Binder variants against glutathione-specific gamma-glutamylcyclotransferase

Target, glutathione-specific gamma-glutamylcyclotransferase: MTKKIFGYGSLMNLQSLKKTVPDAKSIFPALLKNYIRVFETESSTRLSKQNTSICVLNIRENQNAFVNGICFEVSENFFNDLLKREGAYELKEITITSLITEKDFSAFVFVDKFNKNQEFLFDDPAQMDYLQICIDGAKDFGEDFYQMFLETTFIDDCKLKDVCELKGML

Starting minibinder, the first baseline: MSRLERIRESHQRLEDAAEAAGGDPEEFKRRAAEVVADDPDVGKLAASILLEQGSDELRERYGEALEQILAQ

The predicted pose of the binder on its target:
């Protein structure tokens, strides 16, 4: 049996996703309403140059926000590998809307409840590599999708788009 | 043209192919294969979207043809 997963961070990067889930199929761009995407989660695996955890993406419920992402199916063969990759997160069932057909689908999303106090580590190479993985994933789906990712993602209550312009990142 | 725009365009062309086929699965298959050939990466993705997210009528009439195209 397969599971439908909504990826909103590094899982949007198909090159990265396929390292864990080589048989990912039924891939389509989608929207998750009433959630906000934020850099807040302590990475379980990715370390800064000072040997501390970097900050990775999470989502929270928020009635005035939305998150674009990528929906895909995972076979039973690779589902446990995906769980290992996403070890700090819990699965939550949600409704997504296809950006192609506007139809709604049930899917699962990884949400962090416990490790939400991590700061974004400006000037850290591993932190920036993670951000670039997410950006490259979004860019693969086009400029409009990428701009939406930048406008709907937050560092310290500031839009990622504004932070990137201010810091000369991108 | 962005990848999202290419997906939307291929999906629309597949819907147009279904309308033009007039209920004939072989005519649909021929037209849909052309859409996929014009942009193979995005065309197969659009065919998959049509198969999964299309109407019950479309899947009844053309689902087998779509599965055959995706198997190629």
């Amino acid at each position: 049996m397969t599971k439908k997963i909504f990826g909103y961070g590094s899982l949007m990067n198909l090159q990265s996703l396929k390292k864990t889930v080589p048989d990912a199929k039924s891939i389509f761009p989608a929207l998750l309403k009433n959630y906000i995407r934020v850099f807040e989660t302590e990475s379980s695996t990715r370390l800064s140059k000072q040997n501390t955890s970097i900050c990775v993406l999470n989502i929270r419920e928020n009635q005035n926000a939305f998150v674009n992402g990528i929906c895909f199916e995972v076979s039973e063969n690779f589902f446990n590998d995906l769980l290992k990759r996403e070890g700090a997160y819990e699965l939550k069932e949600i409704t997504i809307t296809s950006l192609i057909t506007e139809k709604d689908f049930s899917a699962f999303v990884f949400v962090d409840k416990f490790n939400k106090n991590q700061e974004f580590l400006f000037d850290d190479p591993a932190q920036m590599d993670y951000l670039q993985i997410c950006i490259d994933g979004a860019k693969d789906f086009g400029e409009d999708f990428y701009q939406m990712f930048l406008e709907t993602t937050f560092i310290d209550d500031c839009k990622l788009k504004d932070v990137c312009e201010l810091k000369g990142m991108l | 043209m962005s990848r999202l725009e290419r997906i939307r365009e291929s999906h629309q062309r597949l819907e147009d192919a279904a309308e033009a086929a007039g209920g004939d699965p072989e005519e649909f298959k021929r037209r849909a294969a052309e859409v996929v050939a014009d942009d193979p990466d995005v065309g197969k993705l659009a065919a998959s979207i049509l198969l999964e997210q299309g109407s019950d009528e479309l899947r009844e009439r053309y689902g087998e043809a779509l599965e055959q195209i995706l198997a190629q």

All structures and binding changes described here come from computation, not from experiment.

What happens with S2T in the binder's opening loop and E52K in helix 3? Prediction: The modelled interface deteriorates. S2 only grazes target G142 and E143, while E52 forms a salt bridge with target K4 and lies near the like-charged E73. Lysine could be repelled by K4, but the variant cannot be placed reliably, and neither replacement is tested alone.

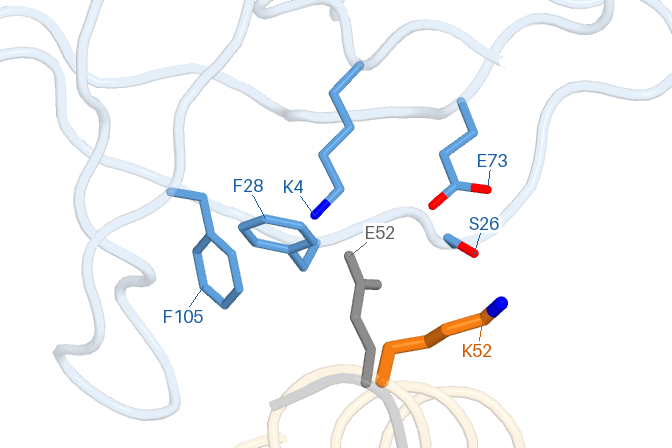
E52K near target K4, S26 and E73, with the old side chain gray, the new one orange and target residues blue. Only one of the repeated predictions is pictured each time, with dashes for its possible hydrogen bonds; a bond that most other predictions lack is treated as absent in the text.

What do R3A and R8V, both in helix 1, do? Prediction: Together they make the modelled interface deteriorate, leaving the binder's position uncertain. In the baseline, R3 rests against target F141 and R8 hydrogen-bonds to the backbone of target L99. The short replacements probably lack the reach, and valine has no side-chain hydrogen-bond donor.

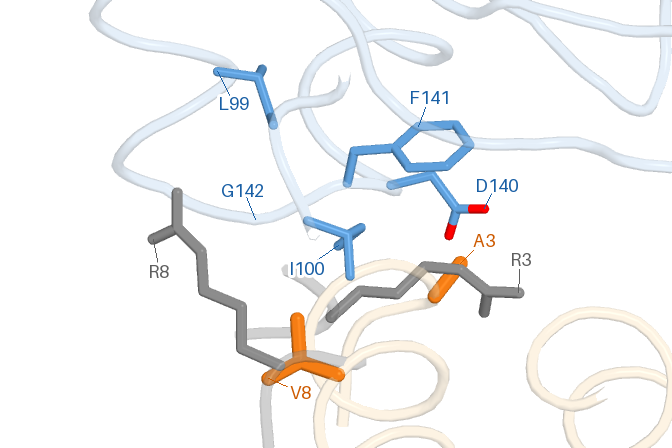
R3A and R8V with target L99, I100, D140 and F141.

How does L4A in helix 1 fare? Prediction: The modelled interface deteriorates sharply. L4 lies against target P29, and its backbone hydrogen-bonds to that of target F141. No dependable pose emerges with alanine. Since alanine keeps the same backbone groups, the loss of leucine's nonpolar bulk is the likely cause.

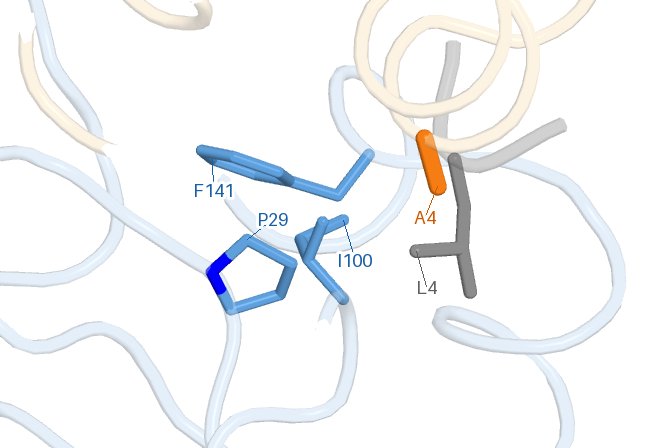
L4A beside target P29, I100 and F141.

What follows from D24S in a loop and I49F in helix 3? Prediction: There is a large deterioration in the modelled interface, with no trustworthy placement. D24 has no stable contact with the target, whereas I49 nestles against target F28 and I100. A rigid ring may crowd that spot, though an indirect effect of D24S cannot be excluded.

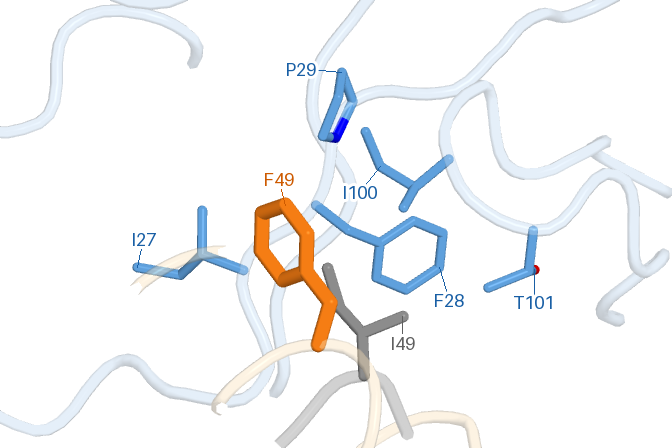
I49F among target I27, F28, P29 and I100.

What does I7L in helix 1 change? Prediction: The modelled interface holds about level. Isoleucine touches target I100 and F141, while leucine touches I100 and P29. Trading one nonpolar neighbour for another appears to be an even exchange, and the baseline keeps I7.

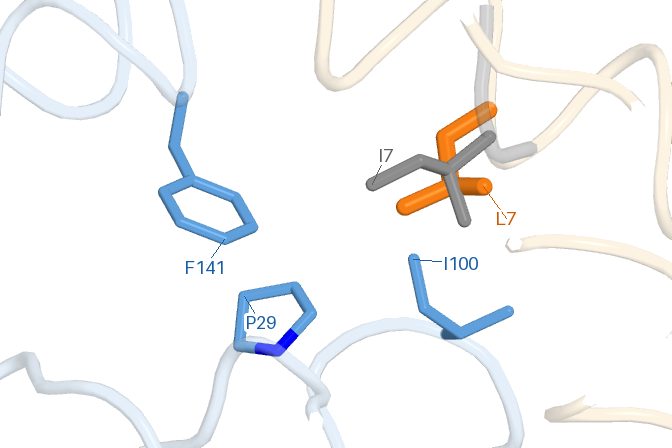
I7L with target P29, I100 and F141.

How does the binder respond to R8G with I49A? Prediction: The modelled interface deteriorates greatly, and the pose becomes unreliable. Glycine removes the side chain that bonds to the backbone of target L99 and may loosen helix 1. Alanine offers much less surface than I49 to target F28 and I100. Either loss could be responsible.

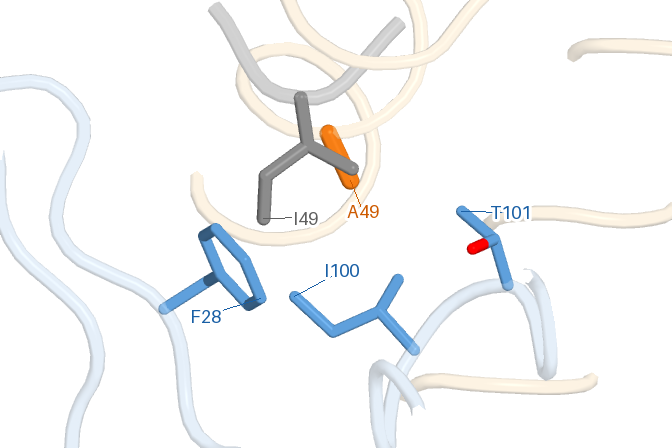
I49A facing target F28, I100 and T101.

What is the effect of L45I in helix 3? Prediction: The modelled interface is essentially unchanged. Leucine sits against target I27, which isoleucine merely brushes. Elsewhere, binder R3 gains a salt bridge with target D140, and binder S48 a hydrogen bond to target S26. These may offset the looser fit, and L45 stays.

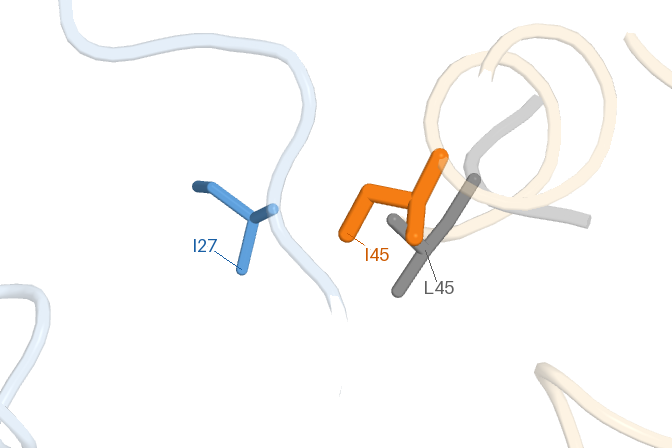
L45I next to target I27.

What about E52H and Q53M, neighbours in helix 3? Prediction: A steep deterioration of the modelled interface follows, without a credible pose. Q53 hydrogen-bonds to target S98 and T101, leans on T101 and F105, and makes a hydrogen bond involving backbone with K103. Methionine lacks the amide that suits this polar patch, and histidine cannot replace E52's salt bridge to target K4. Their separate effects are unknown.

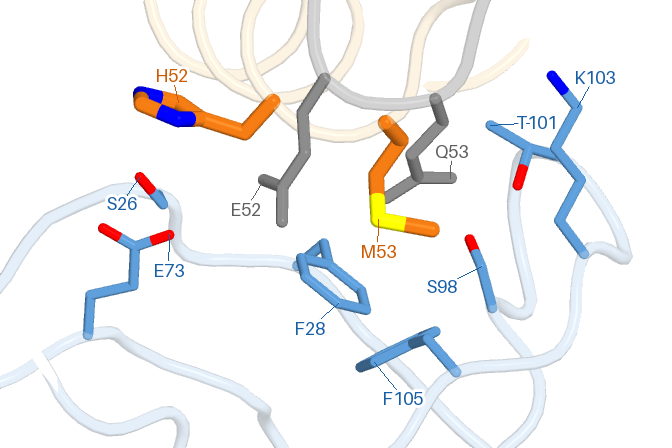
Q53M and E52H with target S26, E73, S98, T101, K103 and F105.

What comes of R3D and I7H in helix 1? Prediction: The modelled interface deteriorates markedly, and the binder has no well-defined placement. Both original residues touch target F141, and I7 also meets I100. Aspartate may be repelled by nearby target D140, while polar histidine may suit the nonpolar patch poorly.

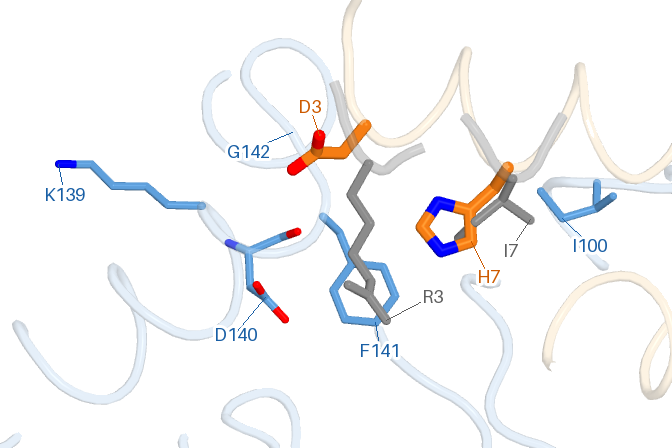
R3D and I7H, overlaid on the baseline pose, with target I100, D140 and F141.

What does H11F in helix 1 do? Prediction: The modelled interface stays much the same. Both rings lie against target I100 and T101, which suggests that histidine's polar atoms add little here. The baseline retains H11.

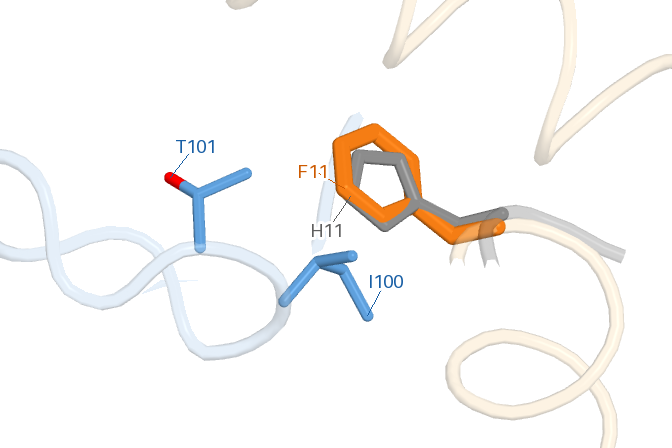
H11F beside target I100 and T101.

How does L45V compare with the baseline? Prediction: There is no appreciable change in the modelled interface. The smaller valine makes only glancing contact with target I27. Meanwhile, binder R3 gains contact with target L14, plus a salt bridge and a backbone hydrogen bond with D140, and binder E5 leaves the like-charged target D144. The shifts seem to cancel, and L45 remains.

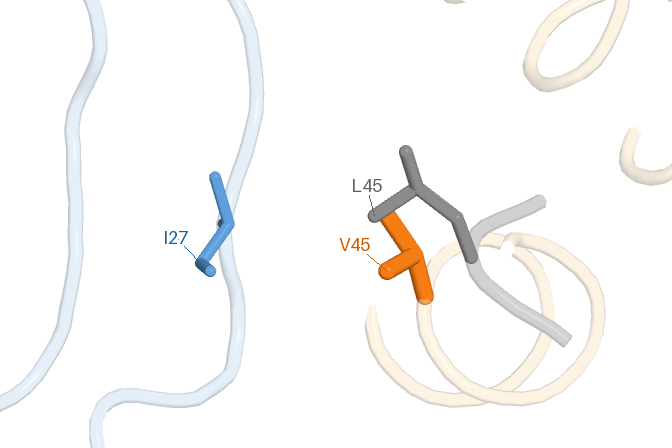
L45V next to target I27.

What happens with R3K in helix 1? Prediction: The modelled interface improves greatly. Where arginine rests on target F141, lysine fits against D140, F141 and G142 and hydrogen-bonds to the D140 backbone. Binder L4 loses its backbone bond to F141, and binder E5 is no longer close to target D144. The charge is the same, so lysine's smaller tip probably fits this stretch better. K3 joins the baseline.

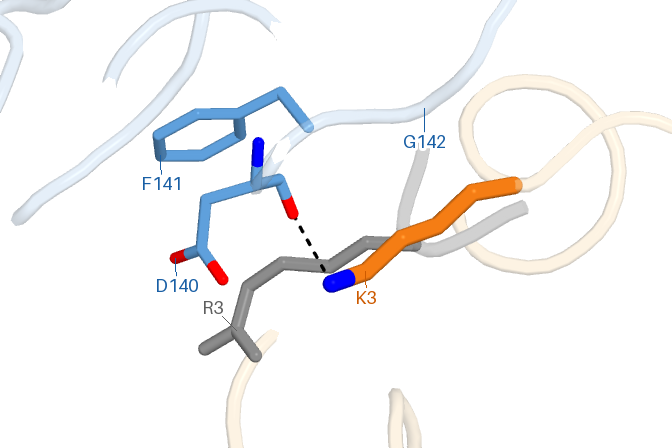
R3K with target D140, F141 and G142.

What is the result of E52N in helix 3? Prediction: The modelled interface improves. In the current baseline, E52 touches target S26 and sits near the negative E73, with no salt bridge to target K4. Neutral asparagine hydrogen-bonds to S26 and removes the like-charge pairing, both plausible reasons for the gain. N52 is carried forward.

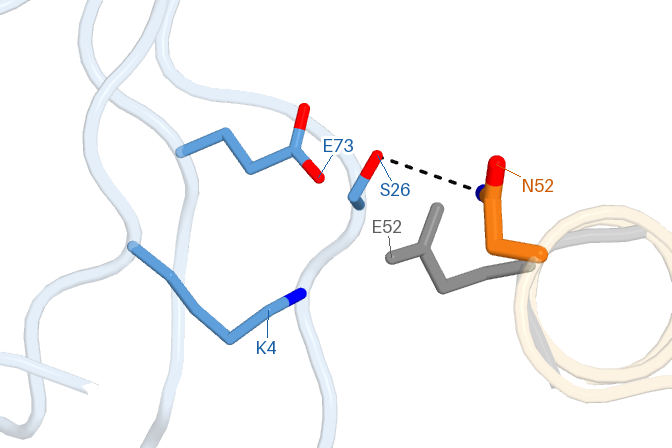
E52N with target K4, S26 and E73.

How do S2D in the opening loop and L45Y in helix 3 fare? Prediction: The pair brings a large improvement in the modelled interface. S2 simply touches target D144. Aspartate keeps that contact and hydrogen-bonds to the backbone of target E143 and D144, despite sharing D144's charge. Those residues lie at the start of a helix, where free backbone NH groups often welcome a carboxylate. L45 only skims target I27 and F141, whereas the larger tyrosine settles against both. Either replacement could supply the gain, and both enter the baseline.

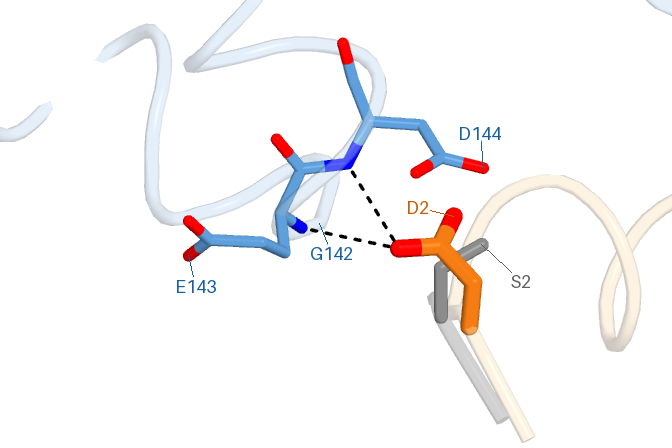
S2D with target G142, E143 and D144.

What do K3R and L4A in helix 1 do to this baseline? Prediction: The modelled interface deteriorates severely. K3 touches target F141 and bonds to the D140 backbone. Arginine touches target L14, D140 and F141, with a salt bridge and a backbone-to-backbone bond to D140. Alanine gains a backbone bond to F141 but loses leucine's contacts with target P29 and F145. Binder D2 meets target G142 and gives up its bonds to E143 and D144, while binder S48 bonds to target S26. The new contacts apparently cannot cover the losses, consistent with the earlier single replacements at positions 3 and 4.

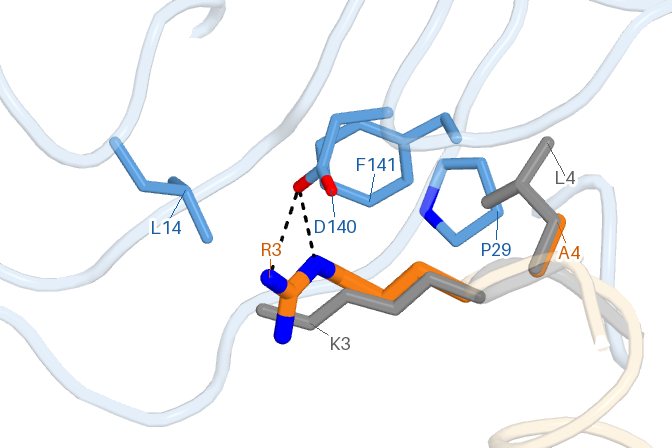
K3R and L4A, with the old binder overlaid on the new pose, near target L14, P29, D140 and F141.

What follows from K3Y with R8K in helix 1? Prediction: A large deterioration appears in the modelled interface. Tyrosine keeps contact with target F141 but loses K3's hydrogen bond to the D140 backbone. K8 touches target I100 as R8 does, but lacks its bond to the L99 backbone. These lost bonds are a likely explanation, though their shares cannot be separated.

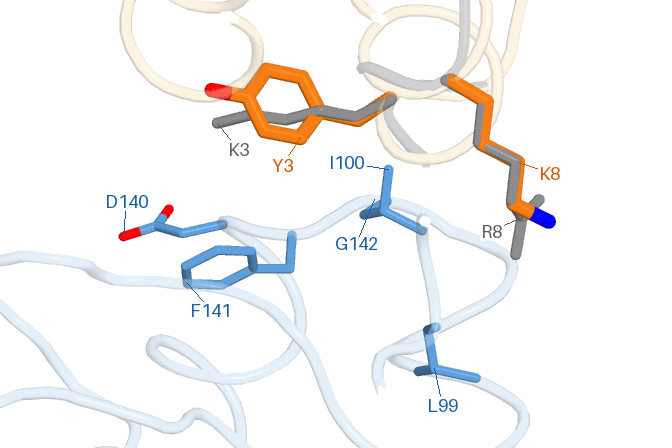
K3Y and R8K with target L99, I100, D140 and F141.

The best design carries S2D, R3K, L45Y and E52N, and its confidently modelled interface is far better than that of the starting binder: MDKLERIRESHQRLEDAAEAAGGDPEEFKRRAAEVVADDPDVGKYAASILLNQGSDELRERYGEALEQILAQ

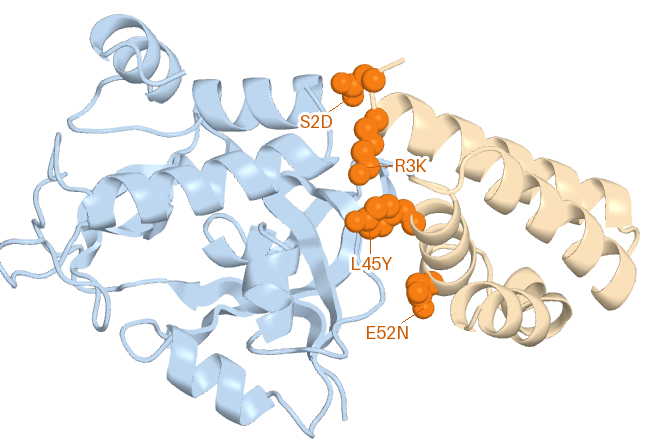
The final complex, with the target pale blue, the binder pale orange and the side chains that differ from the start as orange spheres.

The predictions favor a binder that covers the nonpolar surface of target I27, F28, P29, I100, F141 and F145. Binder L4 and I49 supply aliphatic bulk, with isoleucine or leucine at position 7 and either histidine or phenylalanine at 11. At position 45, smaller aliphatic residues make little difference, while tyrosine lies against both I27 and F141.

Around that surface, the predictions favor well-placed hydrogen bonds: binder K3 to the target D140 backbone, D2 to the E143 and D144 backbone, R8 to the L99 backbone, neutral N52 to S26, and Q53 to S98 and T101. Support is clearest for K3, L4 and N52, each isolated by a single replacement, while D2 and Y45 are supported only as a pair.

The predictions argue against shrinking L4 to alanine, returning to arginine at position 3 or keeping a negative charge at 52. More tentatively, since these changes come only in pairs, they also discourage histidine at 7, alanine or phenylalanine at 49, and replacing R8 or Q53.